Designing a Minibinder Against a Bacterial Ribonuclease P Protein

The target is the ribonuclease P protein component from a Clostridiales bacterium, the small basic protein that assists a catalytic RNA in maturing transfer RNA. The chemical problem is one of mixed character: the site pairs arginines and lysines with leucine, isoleucine and aromatic rings, so a binder must answer positive charge and cover nonpolar surface in the same small area. Structures and outcomes alike are computed, not measured: the effect of each mutation is inferred from how a structure prediction model rates the interface.

Target sequence: MKKTVSLCDNRRFLILYRKGRKTAASSFVLYIKPNGLSVNRLGITVGKKAVGNAVKRNRAKRVIREAYRLCEPHIKTGYDFVIASRGKTPYMKSFFVRDELSAAFEKEKIFLNS

Starting minibinder sequence: NPLSPLTPEDEEIVEDVQEAYRRKLGRTVSPEIVERGMDMVQDYIQGPFSEEDVREDLEEQGLPDVSSEEVYHALRVMRELYLGDQ

Folding the sequences together gives this model.
């Protein structure tokens, strides 16, 4: 069951950049802000100027989305997330990106206590 | 395409960017230019870019009359204010 909807509006990304908590990893930067809703909202951005190849941009998005999907059953709701790809993300192994995202969520105390 | 309506939070961003733009460049920038930059920023969040990159993007959007110089600087200011070194 999906706990997350898309965060599609560019201006809402800017709000997270301005006001959200920031955690940098080697393959991405994660921005987090409480949203007051019963669901999470996820935005994934891959800058066209950082990753010029469309195939690689799509891979970066896919790797990040897959990593998030694996974490989703185990994380709190009520947060907006933006995950900004770095230029090297599409060249990294998917398990590494997944492990970094999991560690970032743990560091930011997003995981549910089980 | 027409610019989206501003929320109060969007207006705060416009004001922050206008002030930083004035401090950096010594002249003002219209709210409309800042709003255009806000709609474009995801493509410029990381990596090097030039004013020519901005001009090409504006032309692809059917906006050749929008100042690429002002949008370029607005985008630079947004990265400095909100994104830091990435």
């Amino acid at each position: 069951m999906k706990k997350t909807v898309s965060l599609c509006d560019n201006r809402r990304f800017l709000i997270l950049y301005r006001k959200g908590r920031k955690t940098a990893a080697s393959s991405f930067v994660l921005y987090i802000k409480p949203n007051g809703l019963s669901v999470n909202r996820l935005g994934i951005t891959v800058g066209k100027k950082a990753v010029g190849n469309a195939v690689k941009r799509n891979r970066a998005k896919r790797v990040i989305r897959e990593a998030y999907r694996l974490c989703e059953p185990h994380i709190k709701t009520g947060y907006d997330f933006v995950i900004a790809s770095r230029g090297k993300t599409p060249y990294m192994k998917s398990f590494f990106v997944r492990d970094e995202l999991s560690a970032a969520f743990e560091k930011e105390k997003i995981f549910l206590n089980s | 395409n027409p610019l989206s309506p501003l929320t109060p939070e969007d207006e705060e961003i416009v004001e922050d960017v206008q002030e930083a733009y004035r401090r950096k460049l010594g002249r003002t920038v219209s709210p409309e230019i800042v709003e255009r930059g806000m709609d474009m920023v995801q493509d410029y969040i990381q990596g090097p870019f030039s004013e020519e990159d901005v001009r090409e993007d504006l032309e692809e959007q059917g906006l050749p009359d929008v100042s690429s110089e002002e949008v370029y600087h607005a985008l630079r200011v947004m990265r400095e204010l909100y994104l830091g070194d990435q």

The site centers on the target helix that carries Asn10 to Arg18, with a loop at Lys48 and Lys49 beside it. The starting design is the first incumbent, the design against which a variant is compared. Mutations made together share their outcome.

The first variant carries S4E, D39L and Y82Q. In the incumbent, the backbone of binder Ser4, in the N-terminal loop, hydrogen bonds to target Arg11. Asp39, in the binder's second helix, forms a salt bridge with target Arg11, and its backbone hydrogen bonds to target Asn10. Tyr82, in the last helix, packs against target Tyr17 and Arg18. With these mutations, the binder is predicted to hold the target less firmly, and the incumbent stays. The new contacts cannot be read reliably from the model. One likely factor is that glutamine offers Tyr17 less nonpolar surface than tyrosine does.

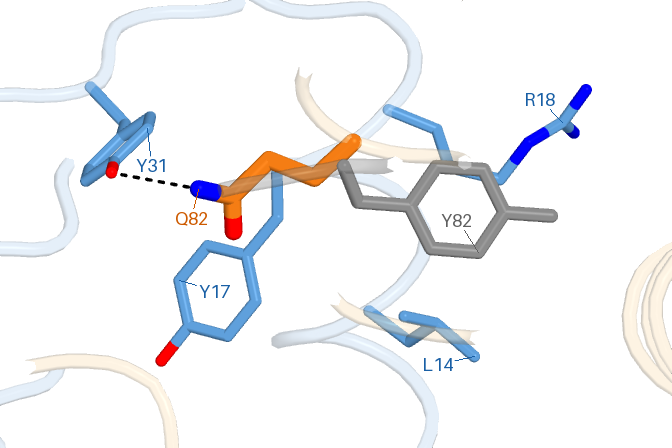
Y82Q, with the old side chain in gray, the new one in orange, and target residues Leu14, Tyr17, Arg18 and Tyr31 in blue. Here and below, any dashes link polar atoms that lie close in one sampled model; only those that persist from model to model count as bonds in the text.

The next variant combines Y44M, I45V and D57Y. Binder Tyr44, near the end of helix 2, packs against target Lys49; Ile45, in the loop that follows, packs against target Tyr17; and Asp57, in helix 3, forms a salt bridge with target Lys48. The variant is predicted to bind less strongly than the incumbent, which is kept. Its interface is not modelled clearly enough to list contacts, but tyrosine at 57 lacks the negative charge that aspartate sets against Lys48, which may contribute.

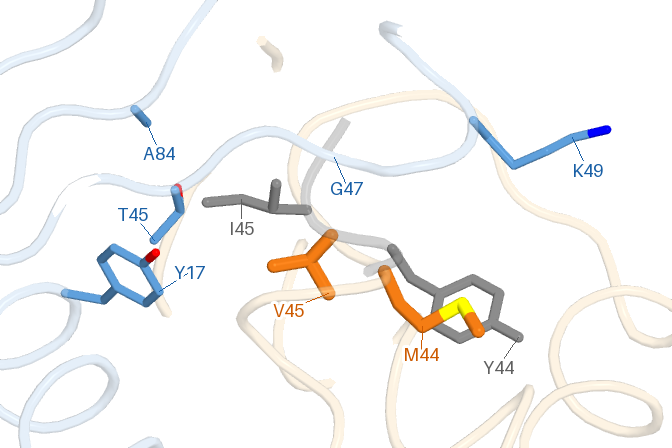
I45V and Y44M, beside target residues Tyr17, Thr45, Gly47, Lys49 and Ala84.

I13R, Q46M and L83I come next. Binder Ile13, in helix 1, packs against target Leu14, and Leu83, in helix 4, packs against target Tyr17. Gln46, in the loop after helix 2, only grazes the target around Lys49, Ala50 and the stretch from Ser85 to Gly87. Relative to the incumbent, the three mutations are predicted to weaken the association with the target, so they are not carried forward. No dependable contacts emerge for the new side chains. I13R probably hurts, since it places a positive charge on a surface already rich in arginine.

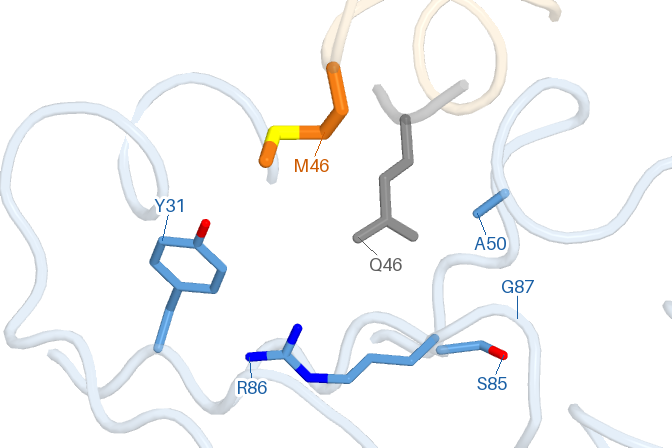
Q46M, beside target residues Tyr31, Ala50, Ser85, Arg86 and Gly87.

Another variant brings E9D, M38L and D43H. Binder Glu9, in helix 1, packs against target Ile15 and forms a salt bridge with target Lys19. Met38, in helix 2, covers target Arg11 and Leu14. Asp43, further along that helix, packs against target Lys48 and shares a backbone-to-backbone hydrogen bond with it. Once the mutations are introduced, the binder becomes, by prediction, a weaker one, and the incumbent stands. The model leaves the new contacts uncertain. Histidine at 43 lacks aspartate's full negative charge beside Lys48, a plausible part of the loss.

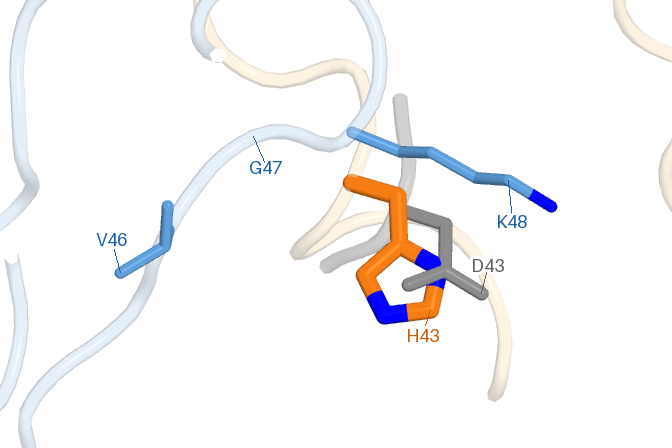
D43H, beside target residues Val46, Gly47 and Lys48.

The following variant has E9L, D39Q and D57L. All three replace acids: Glu9 pairs with target Lys19, Asp39 with target Arg11, and Asp57 with target Lys48. The variant may well bind the target less tightly than the incumbent, according to the prediction, and it is set aside. Its contacts are unresolved. The likely reason is the combined removal of negative charge from a basic surface, although the share of each position is unknown.

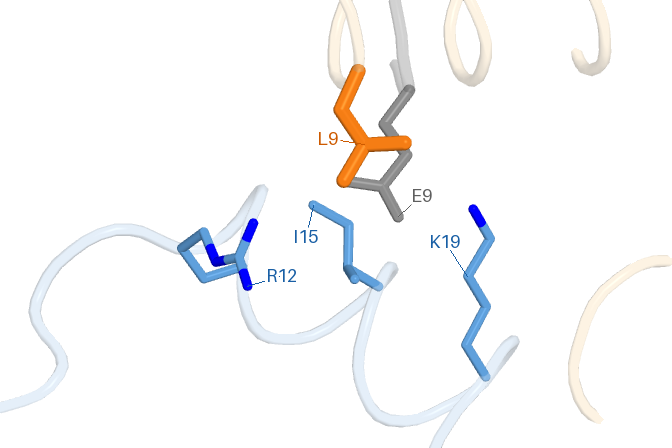
E9L, beside target residues Arg12, Ile15 and Lys19.

S4R, E35A and Y44F are introduced together. Ser4 offers its backbone hydrogen bond to target Arg11, Glu35 in helix 2 forms a salt bridge with the same arginine, and Tyr44 packs against target Lys49. With these mutations, the binder is predicted to hold the target more firmly, and the variant becomes the incumbent. Arg4 keeps the backbone hydrogen bond, packs against Arg11 despite the like charge, and forms a salt bridge with target Asp9. Ala35 merely grazes Arg11, and Phe44 has no steady contact. The new pairing of opposite charges at Asp9 may explain the gain, but the variant does not isolate it.

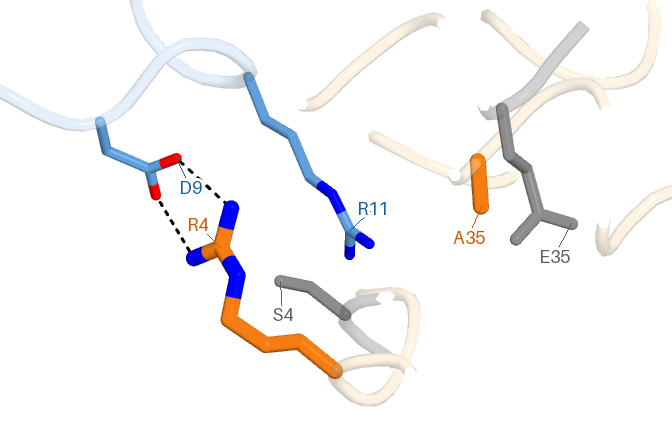
S4R and E35A, beside target residues Asp9 and Arg11.

D10E and D16E each lengthen an acid in helix 1 by one carbon. Asp10 packs against target Arg11 and forms a salt bridge with it; Asp16 forms one with target Arg18. The variant is predicted to bind far more strongly than the incumbent, and replaces it. Yet both glutamates keep their predecessors' salt bridges, Glu10 also comes near the like charge of target Asp9, and binder Ile13 now packs against Arg18 instead of Leu14. These contacts do not explain so large a gain.

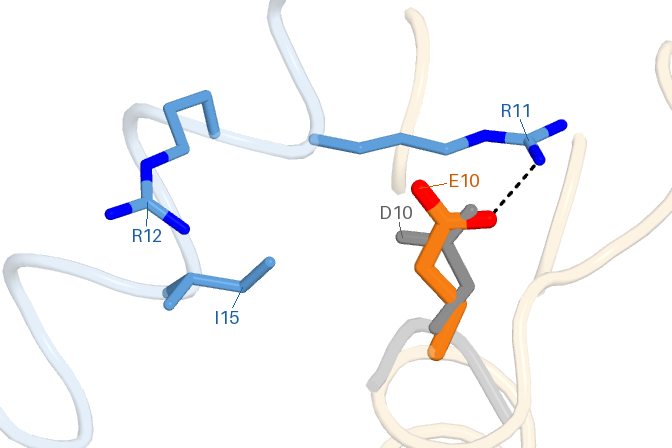
D10E, beside target residues Arg11, Arg12 and Ile15.

I13Y, V41Q and P48A are tried next. Ile13 packs against target Arg18. Val41, in helix 2, packs against target Asn10 and Leu14, while its backbone hydrogen bonds to Asn10. Pro48, in the loop before helix 3, packs against target Lys49. Relative to the incumbent, this set is predicted to weaken the association greatly, and it is dropped. The contacts are too uncertain to describe. Glutamine's polar side chain is probably a poor match for Leu14.

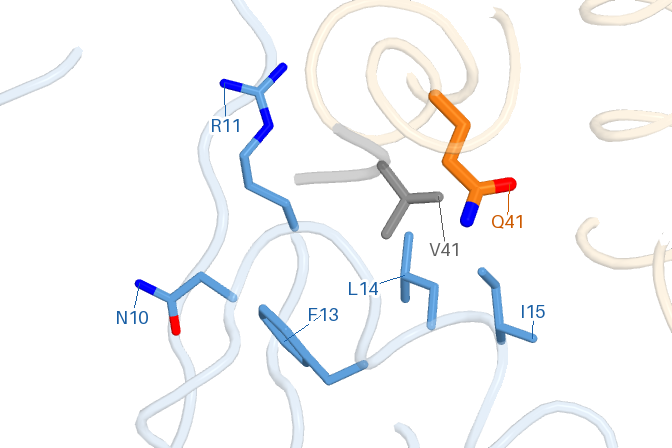
V41Q, beside target residues Asn10, Arg11, Phe13, Leu14 and Ile15.

E12Q, E16Q and G47L follow. Binder Glu12 and Glu16, both in helix 1, form salt bridges with target Arg18, while binder Gly47, in the loop after helix 2, makes only slight contact with target Ala50. Once these mutations are introduced, the binder is predicted to become a much weaker one, and the incumbent remains. The model gives no trustworthy contacts. Glutamine is close to glutamate in size but neutral, so losing two charges opposite Arg18 is a likely contributor.

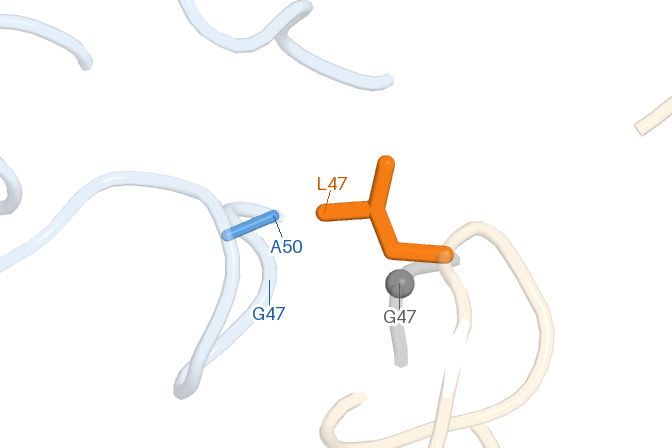
G47L, beside target residues Gly47 and Ala50.

The next set is L6M, D39R and V41A. Leu6, in the N-terminal loop, only brushes target Arg11. Asp39 has its salt bridge with Arg11 and its backbone hydrogen bond to target Asn10, and Val41 packs against target Asn10 and Leu14. The variant may well bind the target about as tightly as the incumbent, by prediction; the incumbent is retained. Met6 still only brushes Arg11. Arg39 loses the salt bridge but keeps the backbone hydrogen bond and packs against Arg11. Ala41 has little contact left, while binder Ile13 gains packing against target Leu14 and Ile15. Losses and gains may roughly cancel.

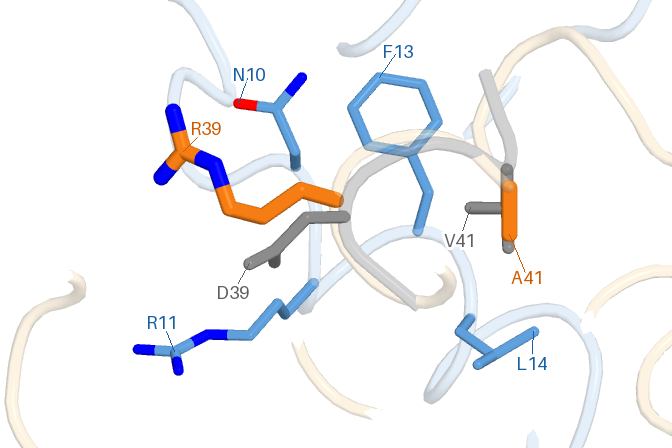
D39R and V41A, beside target residues Asn10, Arg11, Phe13 and Leu14.

I45L, Q46M and E60A form the next variant. Ile45 packs against target Tyr17; Gln46 hydrogen bonds to Tyr17 and packs against target Ala84; Glu60, in helix 3, has no steady contact. With the three mutations, the binder is predicted to hold the target more firmly, and it becomes the incumbent. Leu45 still packs against Tyr17, and Ala60 still touches nothing steadily. Met46 gives up the hydrogen bond but packs against Tyr17, Tyr31 and Ala84, and this added nonpolar contact may be what helps.

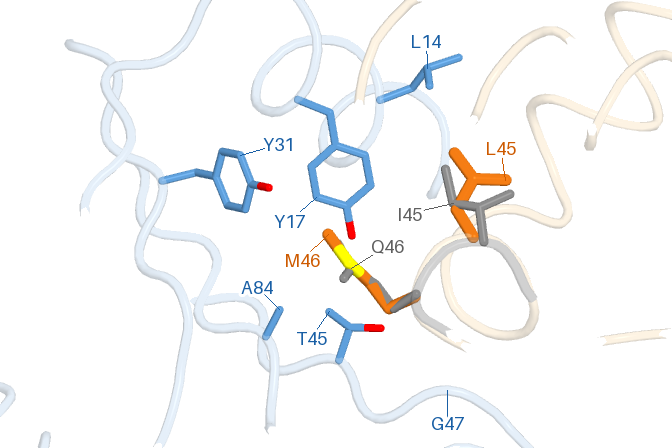
Q46M and I45L, beside target residues Leu14, Tyr17, Tyr31, Thr45, Gly47 and Ala84.

M38D and Q42I are both in helix 2. Met38 packs against target Arg11 and Leu14. Gln42 packs against target Asn10 and Phe13, its side chain hydrogen bonds to the backbone of target Cys8, and its own backbone hydrogen bonds to Asn10 and Thr45. The variant is predicted to bind far less strongly than the incumbent, which stays. Its new contacts are not defined. A charged aspartate is a poor replacement for methionine against Leu14, which may account for some of the loss; Q42I cannot be judged separately here.

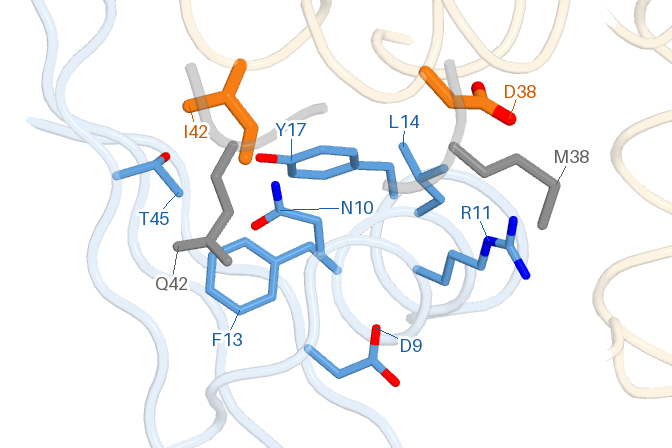
Q42I and M38D, beside target residues Asp9, Asn10, Arg11, Phe13, Leu14, Tyr17 and Thr45.

L6V, V41I and D53E are all conservative. Leu6 just reaches target Arg11, Val41 packs against target Asn10 and Leu14, and Asp53, in helix 3, forms a salt bridge with target Lys49. Relative to the incumbent, they are predicted to weaken the association with the target severely, and they are not kept. The modelled interface is too unsure to show why, and the old contacts do not explain so large a loss from such small changes.

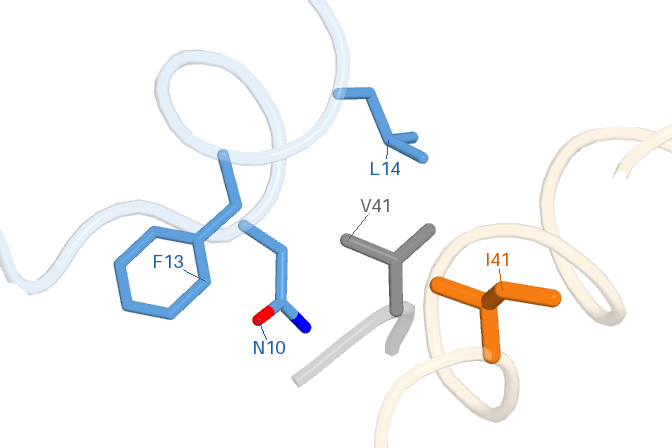
V41I, beside target residues Asn10, Phe13 and Leu14.

I13T, M40F and L45R are next. Ile13 packs against target Arg18, Met40 in helix 2 makes slight contact with target Asn10, and Leu45 packs against target Tyr17. Once they are introduced, the binder is predicted to become far weaker, and the incumbent holds. Thr13 only skims target Ile15 and Arg18, and Phe40 does no more than Met40 did. Arg45 leaves Tyr17 and instead packs against and hydrogen bonds to target Thr45. Lost nonpolar contact at 13 and 45 is the probable cause.

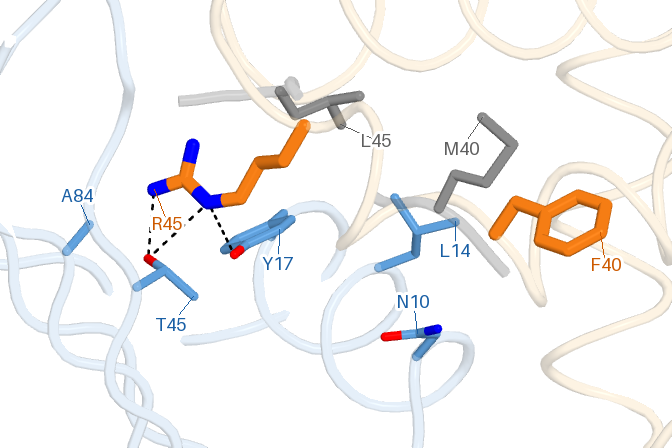
L45R and M40F, beside target residues Asn10, Leu14, Tyr17, Thr45 and Ala84.

Q42I returns, now with M46N and G47D. Gln42 has the contacts described above, Met46 packs against target Tyr17, Tyr31 and Ala84, and binder Gly47 makes slight contact with target Gly47 and Ala50. The variant may well bind the target more tightly than the incumbent, by prediction, and takes its place. Ile42 packs against Cys8, Asn10 and Phe13 and keeps both backbone hydrogen bonds. Asn46 trades packing for a hydrogen bond to Tyr17. Asp47 packs against target Gly47, Lys48 and Lys49, and its side chain hydrogen bonds to the backbone of Lys48, Lys49 and Ala50. A negative charge beside two lysines is a likely benefit.

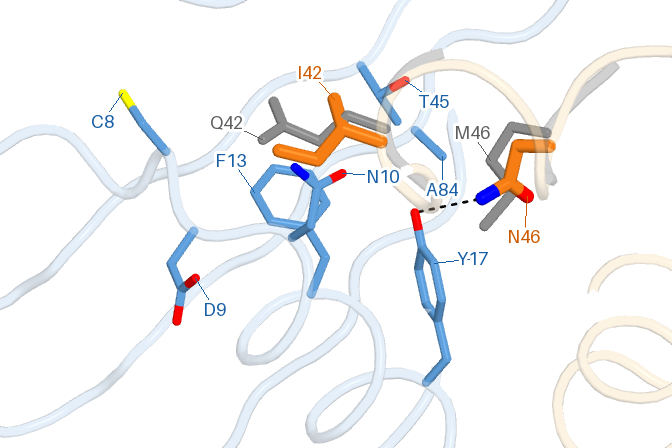
Q42I and M46N, beside target residues Cys8, Asp9, Asn10, Phe13, Tyr17, Thr45 and Ala84.

A35G, I42L and L83A each alter a nonpolar side chain. Ala35 grazes target Arg11, Ile42 packs against target Cys8, Asn10 and Phe13, and Leu83 packs against target Tyr17 and Tyr31. With these mutations, the binder is predicted to hold the target far less firmly, so the incumbent is unchanged. Gly35 still grazes Arg11, and Leu42 keeps its backbone hydrogen bonds but loses Cys8. Ala83 has no steady contact, probably because it is too small to cover the two tyrosines.

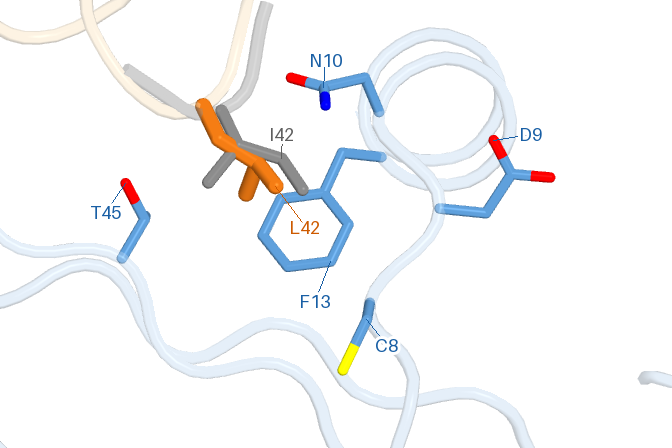
I42L, beside target residues Cys8, Asp9, Asn10, Phe13 and Thr45.

L3I, E9R and F49P make up the last variant. Leu3, in the N-terminal loop, lightly touches target Arg11; Glu9 packs against target Ile15 and forms a salt bridge with target Arg18; Phe49, in the loop before helix 3, lightly touches target Lys49. The variant is predicted to bind far less strongly than the incumbent, and is not adopted. Its own contacts are unclear, but E9R sets a positive charge where an acid had faced Arg18, so repulsion is a reasonable suspicion.

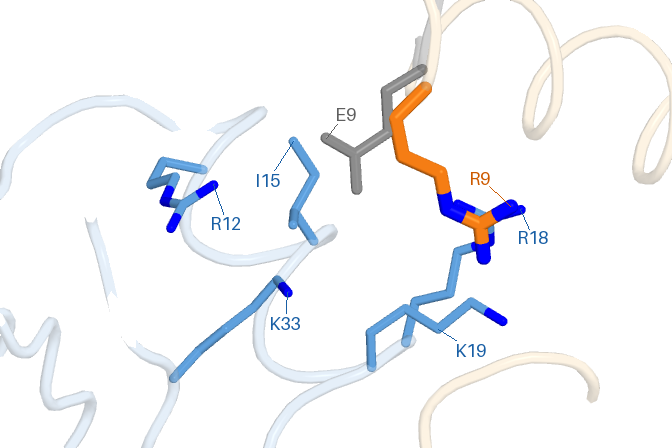
E9R, laid onto the earlier design's pose, beside target residues Arg12, Ile15, Arg18, Lys19 and Lys33.

The overall best is therefore the variant that introduced Q42I, M46N and G47D, built on the earlier gains. It is predicted to bind far more strongly than the starting design, with a confidently modelled interface.

Final sequence: NPLRPLTPEEEEIVEEVQEAYRRKLGRTVSPEIVARGMDMVIDFLNDPFSEEDVREDLEAQGLPDVSSEEVYHALRVMRELYLGDQ

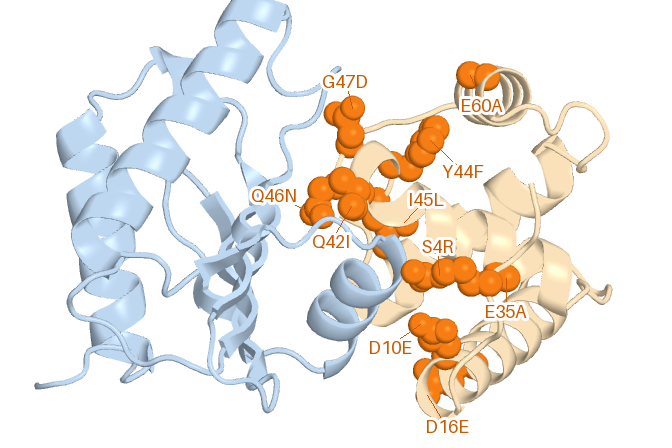
The whole final complex, with the target in pale blue, the binder in pale orange, and side chains that differ from the start as orange spheres.

This target wants a binder that sets acids against its basic residues and nonpolar side chains against its leucine and aromatic rings. In helix 1, the predictions favor glutamate at 9, 10, 12 and 16, facing target Arg11 and Arg18, with isoleucine at 13 between them; arginine, tyrosine and threonine at 13 all appear in weaker variants. In helix 2, they favor methionine at 38 and valine at 41 over the replacements tried, though alanine at 41 came in a variant that merely held level. Isoleucine at 42 suits the pocket of Cys8, Asn10 and Phe13 in the final setting, but its first appearance, beside M38D, was in a losing variant. Position 39 is less clear, since arginine there was tolerated in company. Around target Tyr17, the predictions favor leucine at 45 and 83 and tyrosine at 82, while 46 accepts methionine or asparagine depending on its neighbors. Aspartate at 47, 53 and 57 suits the lysine loop, and arginine at 4 can pair with target Asp9. What the predictions advise against is neutralizing or reversing the helix 1 acids, placing charge where Leu14 or Tyr17 needs cover, and trimming the side chains that reach the tyrosines. Because the mutations were made in groups, each of these preferences remains an inference to be tested singly.